# Side-chain replacements in a nanobody against a thioredoxin-like protein

The target was a thioredoxin-like fold domain-containing protein from Chloroflexota.

Target sequence, possibly a single domain: MSEIQVLLVSSFGCKPCQRVKERLQQLRAVFPELRVEEVDLGSEEGTALALRYRLAALPGIVINGRMALVGDVPEALLRQELEAARRVQAR

Starting nanobody, numbered sequentially along the chain: QVQLVESGGGLVQPGGRLRLSCAASGFIFSFIAMQWYRQSPGTERELVAAINPFNGDTDYGDSVKGRFTISRDNAKTTVYLEMNSLKPEDTATYYCSAVQGKRNYWGRGTQVTVSS

In silico complex, binder last:
């Protein structure tokens, strides 16, 4: 099963970021192929992602190398995007 | 090169107000979490206020809630601390701080003295 790679662009003390991280961790029960990594916005990698995708809010949610979602995203929308990513990989 | 420069400190009577400014350079400023700390002689630095990137959430130390307000002007690359209803226990050196990655950057500090 191919992995679904999620980069969560975040910052120290970002409460919406922590909520989305928790939702993604819970979704690992439905998506065992899900891998989640946090990237600090102020780091070299996080800054590059934010500039590339013109990020204007936190968190940035990059799925398989594309900025898919931004902000305090509810579980239902995260699940929808992960299901879409799973279908692409099954091809 | 990172630089943080605080200003606006001074001597004020109890009940007075001050506004501190911190001019920042060497960052993509809107991407940086900014903070105010303070320190009195014989104590450790304590967090006063914090503001997230992109004009995000703010947070405050318990002793200053309702009296102090942090804000940022991303166009001017400046963070502010509005201090109202000042008390003698607010007397301290106030430091601007920025977090970039795992590194923490500090200004030189500005003195606030509240005395009758």
């Amino acid at each position: 099963m191919s992995e679904i790679q999620v980069l969560l662009v975040s910052s120290f003390g970002c409460k919406p970021c922590q909520r989305v991280k928790e939702r993604l961790q819970q979704l690992r029960a439905v998506f065992p192929e899900l891998r989640v990594e946090e990237v600090d916005l102020g780091s070299e990698e996080g800054t590059a992602l934010a500039l590339r995708y013109r990020l204007a809010a936190l968190p940035g949610i990059v799925i398989n190398g594309r900025m898919a979602l931004v902000g305090d995203v509810p579980e239902a929308l995260l699940r929808q995007e992960l299901e879409a990513a799973r279908r692409v990989q099954a091809r | 090169q990172v630089q943080l420069v605080e200003s606006g400190g001074g001597l004020v009577q109890p009940g007075g107000r001050l506004r501190l400014s911190c001019a920042a350079s060497g960052f993509i400023f809107s991407f940086i979490a900014m903070q105010w700390y303070r320190q009195s002689p014989g104590t450790e630095r304590e967090l006063v206020a914090a503001i997230n990137p992109f004009n995000g959430d703010t947070d405050y130390g318990d002793s200053v809630k309702g009296r102090f307000t942090i804000s940022r002007d991303n166009a001017k690359t400046t963070v502010y601390l509005e201090m109202n209803s000042l008390k003698p226990e607010d007397t301290a050196t106030y430091y601007c701080s920025a977090v970039q990655g795992k590194r923490n950057y500090w200004g030189r500090g500005t003195q606030v003295t509240v005395s009758s």

All structures and binding effects here are computed estimates that await experimental testing.

## 1. S30R

Predicted binding was improved by S30R in CDR1. Serine had made no steady contact, whereas the longer arginine just reached L51 on a target helix. Binder Q100 also gained a hydrogen bond to the backbone of target G42, so the benefit may have been partly indirect. This mutant became the baseline.

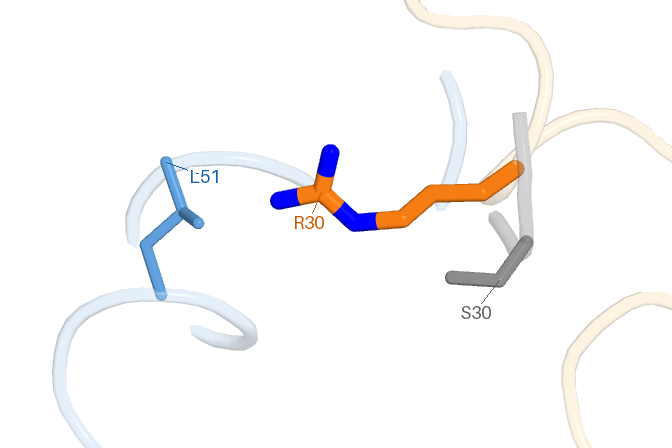
S30R beside target L51, with the old side chain in gray, the new one in orange and target residues in blue. Each close-up shows one of several predicted models, with close polar atoms joined by dashes; the description keeps to bonds found in a majority of the models.

## 2. G101F

G101F, in CDR3, was predicted to be strongly deleterious. Glycine had hydrogen-bonded through its backbone to D40 on a target strand, but the mutant had no reliable binding pose. A backbone approaching this closely probably left little room for a ring. The baseline kept glycine.

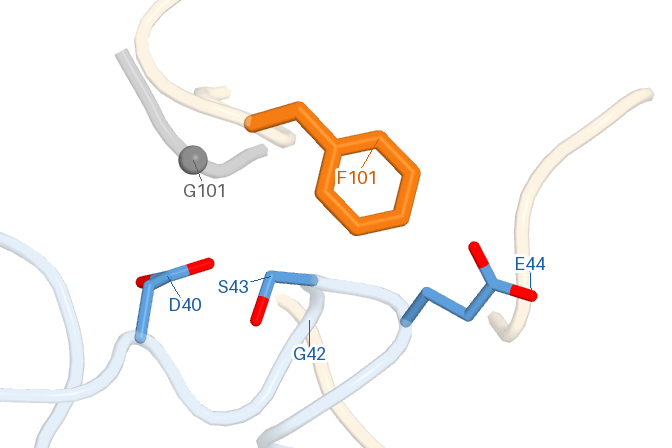
G101F overlaid on the earlier design's pose, with target D40, G42, S43 and E44.

## 3. D59T

With D59T in CDR2, predicted binding was essentially unchanged. Aspartate had formed a salt bridge with target K15, while threonine only brushed G13 and K15. The bridge apparently contributed little, as often happens when charges can be satisfied by water instead. The replacement was not retained.

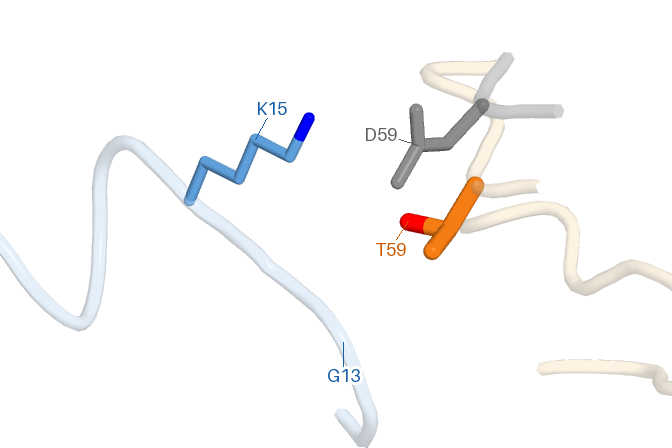
D59T with target G13 and K15.

## 4. F31H

The CDR1 replacement F31H sharply reduced predicted binding. Phenylalanine had packed against target L41 and the helical residues T47, A50 and L51. With histidine, the complex could not be modelled with confidence. Although also aromatic, histidine is smaller and more polar, which likely suited this largely nonpolar patch poorly. F31 stayed.

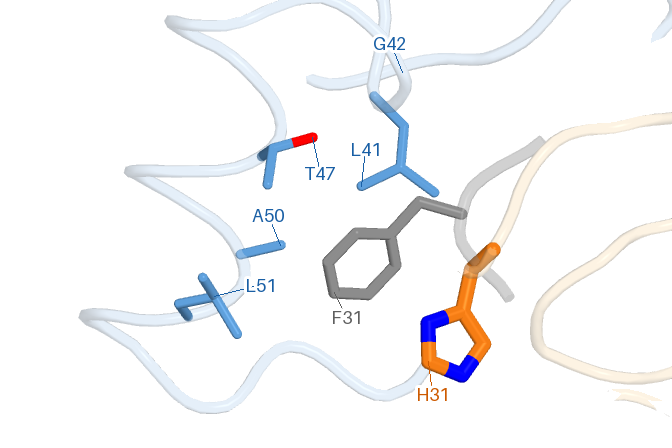
F31H superimposed on the earlier design's pose, with target L41, G42, T47, A50 and L51.

## 5. F54D

F54D in CDR2 was predicted to be highly deleterious. Phenylalanine had rested against L41, L55, A56, A57 and L58, all in target loops, and the mutant yielded no dependable pose. Burying a carboxylate among leucines and alanines would strip away its water without supplying a countercharge, a plausible reason for the loss. The baseline was kept.

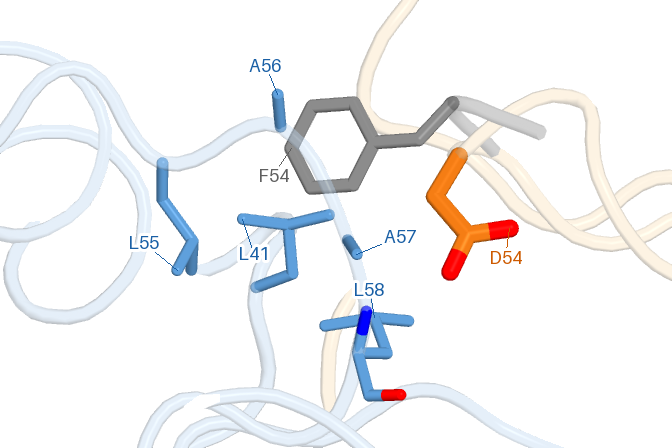
F54D placed on the earlier design's pose, with target L41, L55, A56, A57 and L58.

## 6. G56L

G56L, also in CDR2, improved predicted binding. Neither glycine nor leucine touched the target steadily, but contacts appeared elsewhere. Binder A33 packed against target F12, and binder N55 both packed against target L58 and hydrogen-bonded to its backbone. Leucine restricts the backbone more than glycine and may have favored a better-fitting loop shape. The new baseline carried S30R+G56L.

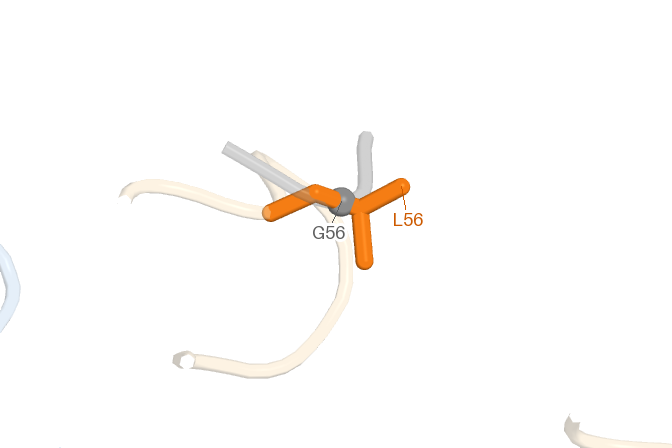
G56L, with no target residue near enough to be drawn.

## 7. G101D

Predicted binding was greatly reduced by G101D in CDR3. The backbone hydrogen bond to target D40 survived, and aspartate added packing against target S43, but binder N55 no longer packed against target L58. As with phenylalanine, a side chain here may have crowded the interface, and a negative charge near D40 could have added to the cost. The replacement was dropped.

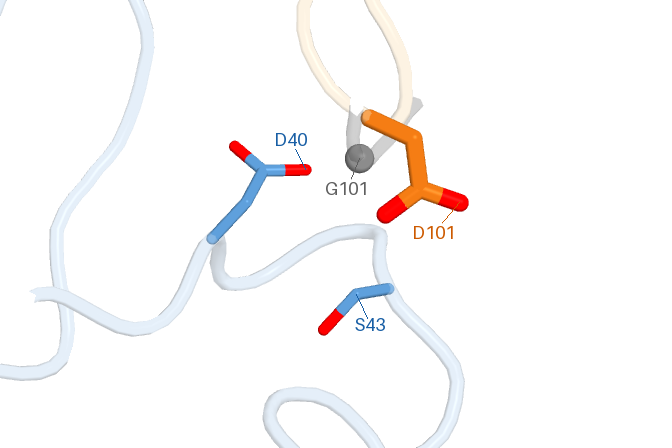
G101D with target D40 and S43.

## 8. A33P

For A33P in CDR1, the predicted effect was severely deleterious. Alanine had packed against F12 in a target loop, whereas the proline mutant could not be placed reliably on the target. Proline removes a backbone NH and restricts the chain, so it may have distorted the base of CDR1. Alanine was retained.

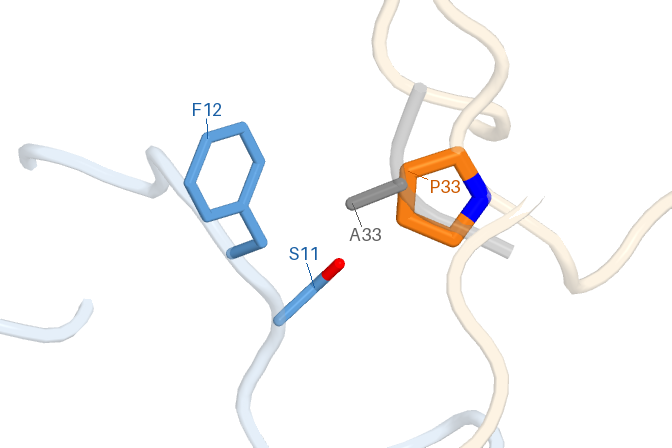
A33P with target S11 and F12.

## 9. I32V

I32V in CDR1 reduced predicted binding. Isoleucine had packed against target G42, which the shorter valine only grazed. Binder D57 gained a hydrogen bond to the backbone of target K15, but binder D59 lost its salt bridge to that lysine, and binder N55 lost its packing on target L58. Removing one methyl group seemed to loosen the fit beyond the immediate site. The baseline kept I32.

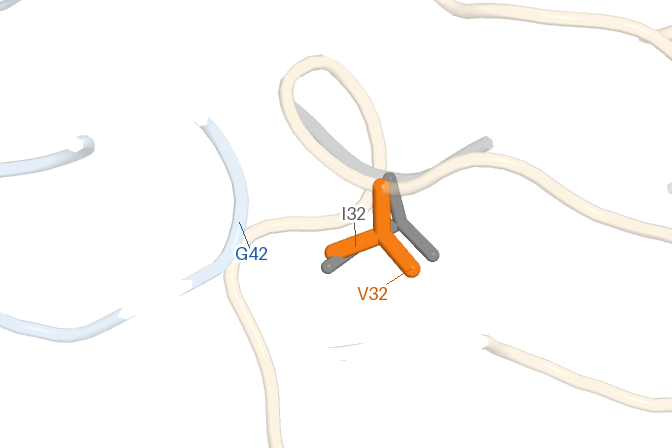
I32V with target G42.

## 10. F54Q

Predicted binding was much reduced with F54Q in CDR2. Glutamine still packed against target L41 and L58 but lacked phenylalanine's contacts with target L55, A56 and A57. Even without a charge, a polar side chain appeared to be a poor match for this hydrophobic site. The mutant was set aside.

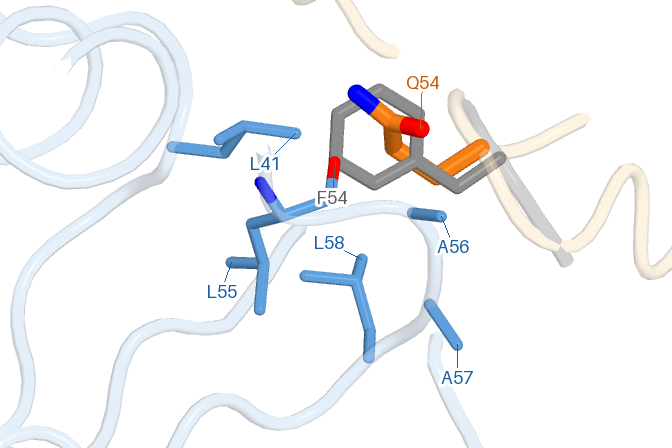
F54Q with target L41, L55, A56, A57 and L58.

## 11. D59P

The CDR2 replacement D59P was predicted to be deleterious. The salt bridge to target K15 disappeared, and proline made no steady contact. Binder N55 also lost both its hydrogen bond and its packing with target L58. Because threonine had given up the same bridge at no evident cost, disturbance of the CDR2 backbone was the likelier explanation. D59 remained.

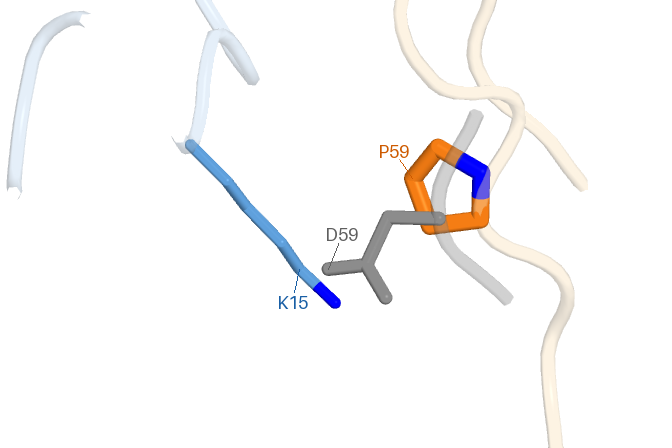
D59P with target K15.

## 12. I28F

I28F in CDR1 caused a large reduction in predicted binding. Isoleucine had lightly touched target T47, and phenylalanine made similarly faint contact with T47 and L51. Binder N55 lost its packing against target L58, but these modest changes did not account for the size of the effect. The replacement was not carried forward.

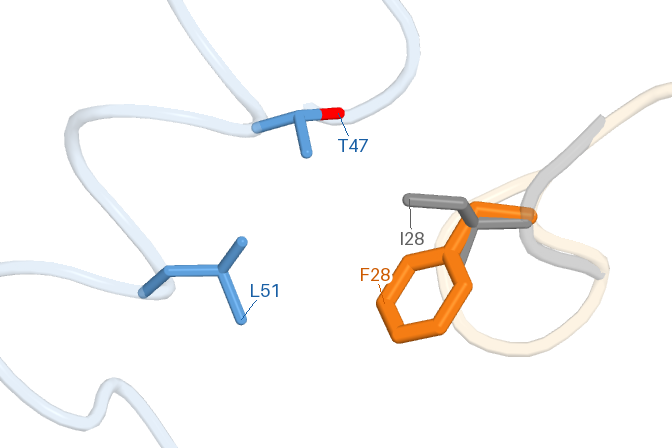
I28F with target T47 and L51.

## 13. F54T

F54T in CDR2 was predicted to be strongly deleterious. Where phenylalanine had packed firmly, threonine only skimmed target L41, A56, A57 and L58 and missed L55. Packing was also lost between binder A33 and target F12, and between binder N55 and target L58. Threonine was probably too short and polar to fill the site. The baseline stood.

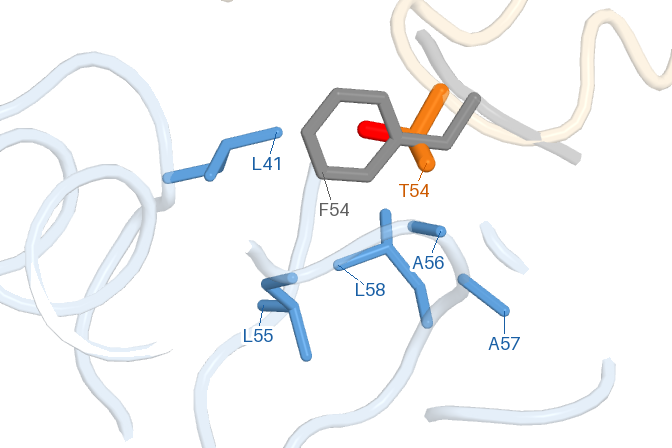
F54T with target L41, L55, A56, A57 and L58.

## 14. F54W

With F54W in CDR2, predicted binding was reduced. Tryptophan kept all of phenylalanine's partners and also reached target A50, while binder N55 stopped packing against target L58. Its nonpolar surface may explain why it fared better than the polar replacements, but its bulk possibly displaced the neighboring loop residues. It was not adopted.

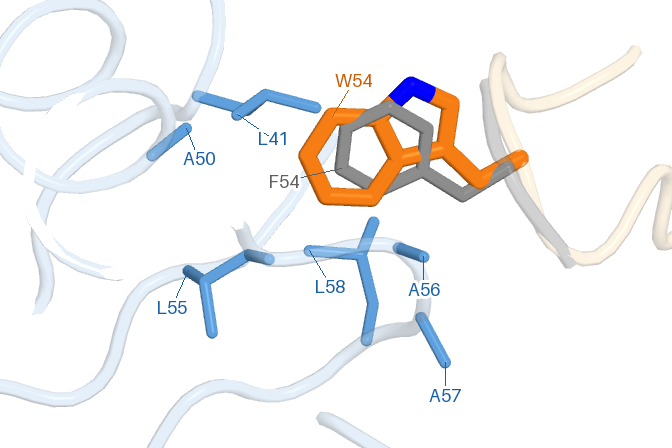
F54W with target L41, A50, L55, A56, A57 and L58.

## 15. F54L

F54L in CDR2 was predicted to be beneficial. Leucine packed against the same target residues as phenylalanine, namely L41, L55, A56, A57 and L58, although binder A33 lost its packing on target F12. The contacts alone did not explain the gain. A smaller, branched hydrocarbon may simply have fitted more comfortably than a flat ring. The baseline became S30R+G56L+F54L.

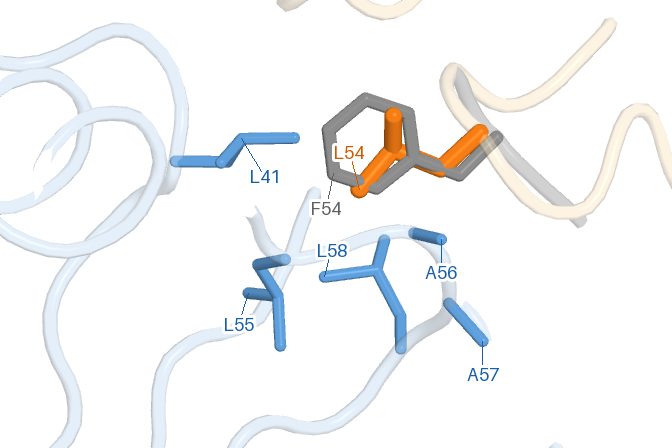
F54L with target L41, L55, A56, A57 and L58.

## 16. G101D

On the baseline containing L54, G101D in CDR3 reduced predicted binding, though less severely than before. Aspartate again preserved the backbone hydrogen bond to target D40 and packed against target S43. Here its carboxylate lay close to that of D40, suggesting that repulsion added to any crowding. Glycine was kept.

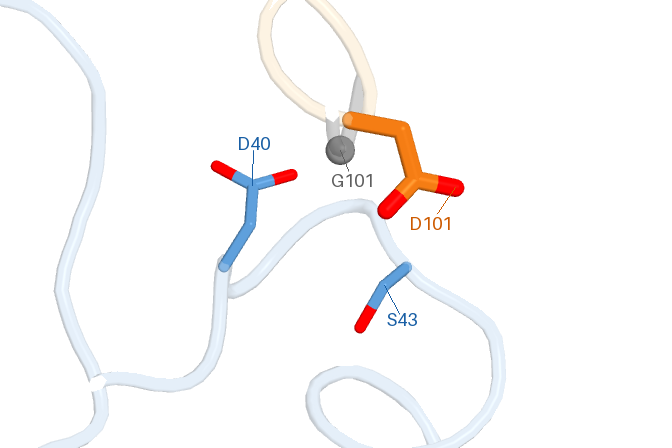
G101D beside target D40 and S43.

## What the target wants from a binder

The best design overall was S30R+G56L+F54L, with a confidently modelled interface and predicted binding greatly improved over the start.

Final sequence: QVQLVESGGGLVQPGGRLRLSCAASGFIFRFIAMQWYRQSPGTERELVAAINPLNLDTDYGDSVKGRFTISRDNAKTTVYLEMNSLKPEDTATYYCSAVQGKRNYWGRGTQVTVSS

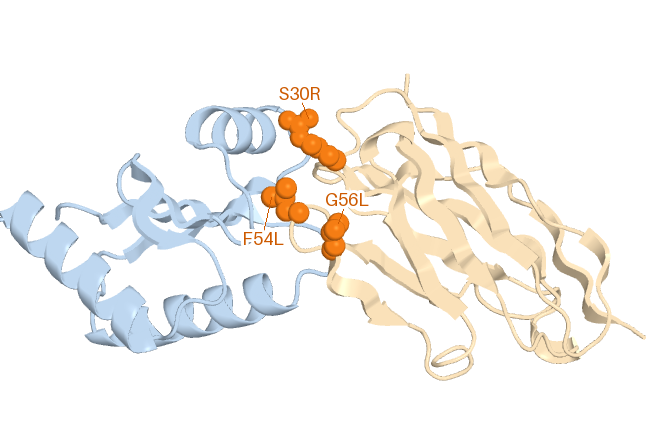
The whole final complex, with the target in pale blue, the binder in pale orange and side chains that differ from the start as orange spheres.

The predictions favored hydrophobic side chains of the right size around target L41. Binder F31 covered the patch that L41 formed with T47, A50 and L51. Binder L54 covered the one it formed with target L55 through L58, where leucine outperformed phenylalanine and tryptophan. Binder P53 packed alongside, against target S11 and L41, and isoleucine was preferred to valine at binder position 32.

Hydrogen bonds involving backbone atoms supported this core, joining binder G101 to target D40, binder Q100 to target G42, and binder N55 to target L58. Glycine was favored at 101, apparently because it allowed a close approach without added bulk or charge. Binder Q35 and V99 packed against target F12, although neither was varied. Arginine at binder position 30 and leucine at 56 helped despite little or no direct contact, while the salt bridge from binder D59 to target K15 appeared dispensable.

The predictions argued against histidine at binder position 31, polar or oversized side chains at 54, bulk or negative charge at 101, proline at 33 or 59, and phenylalanine at 28.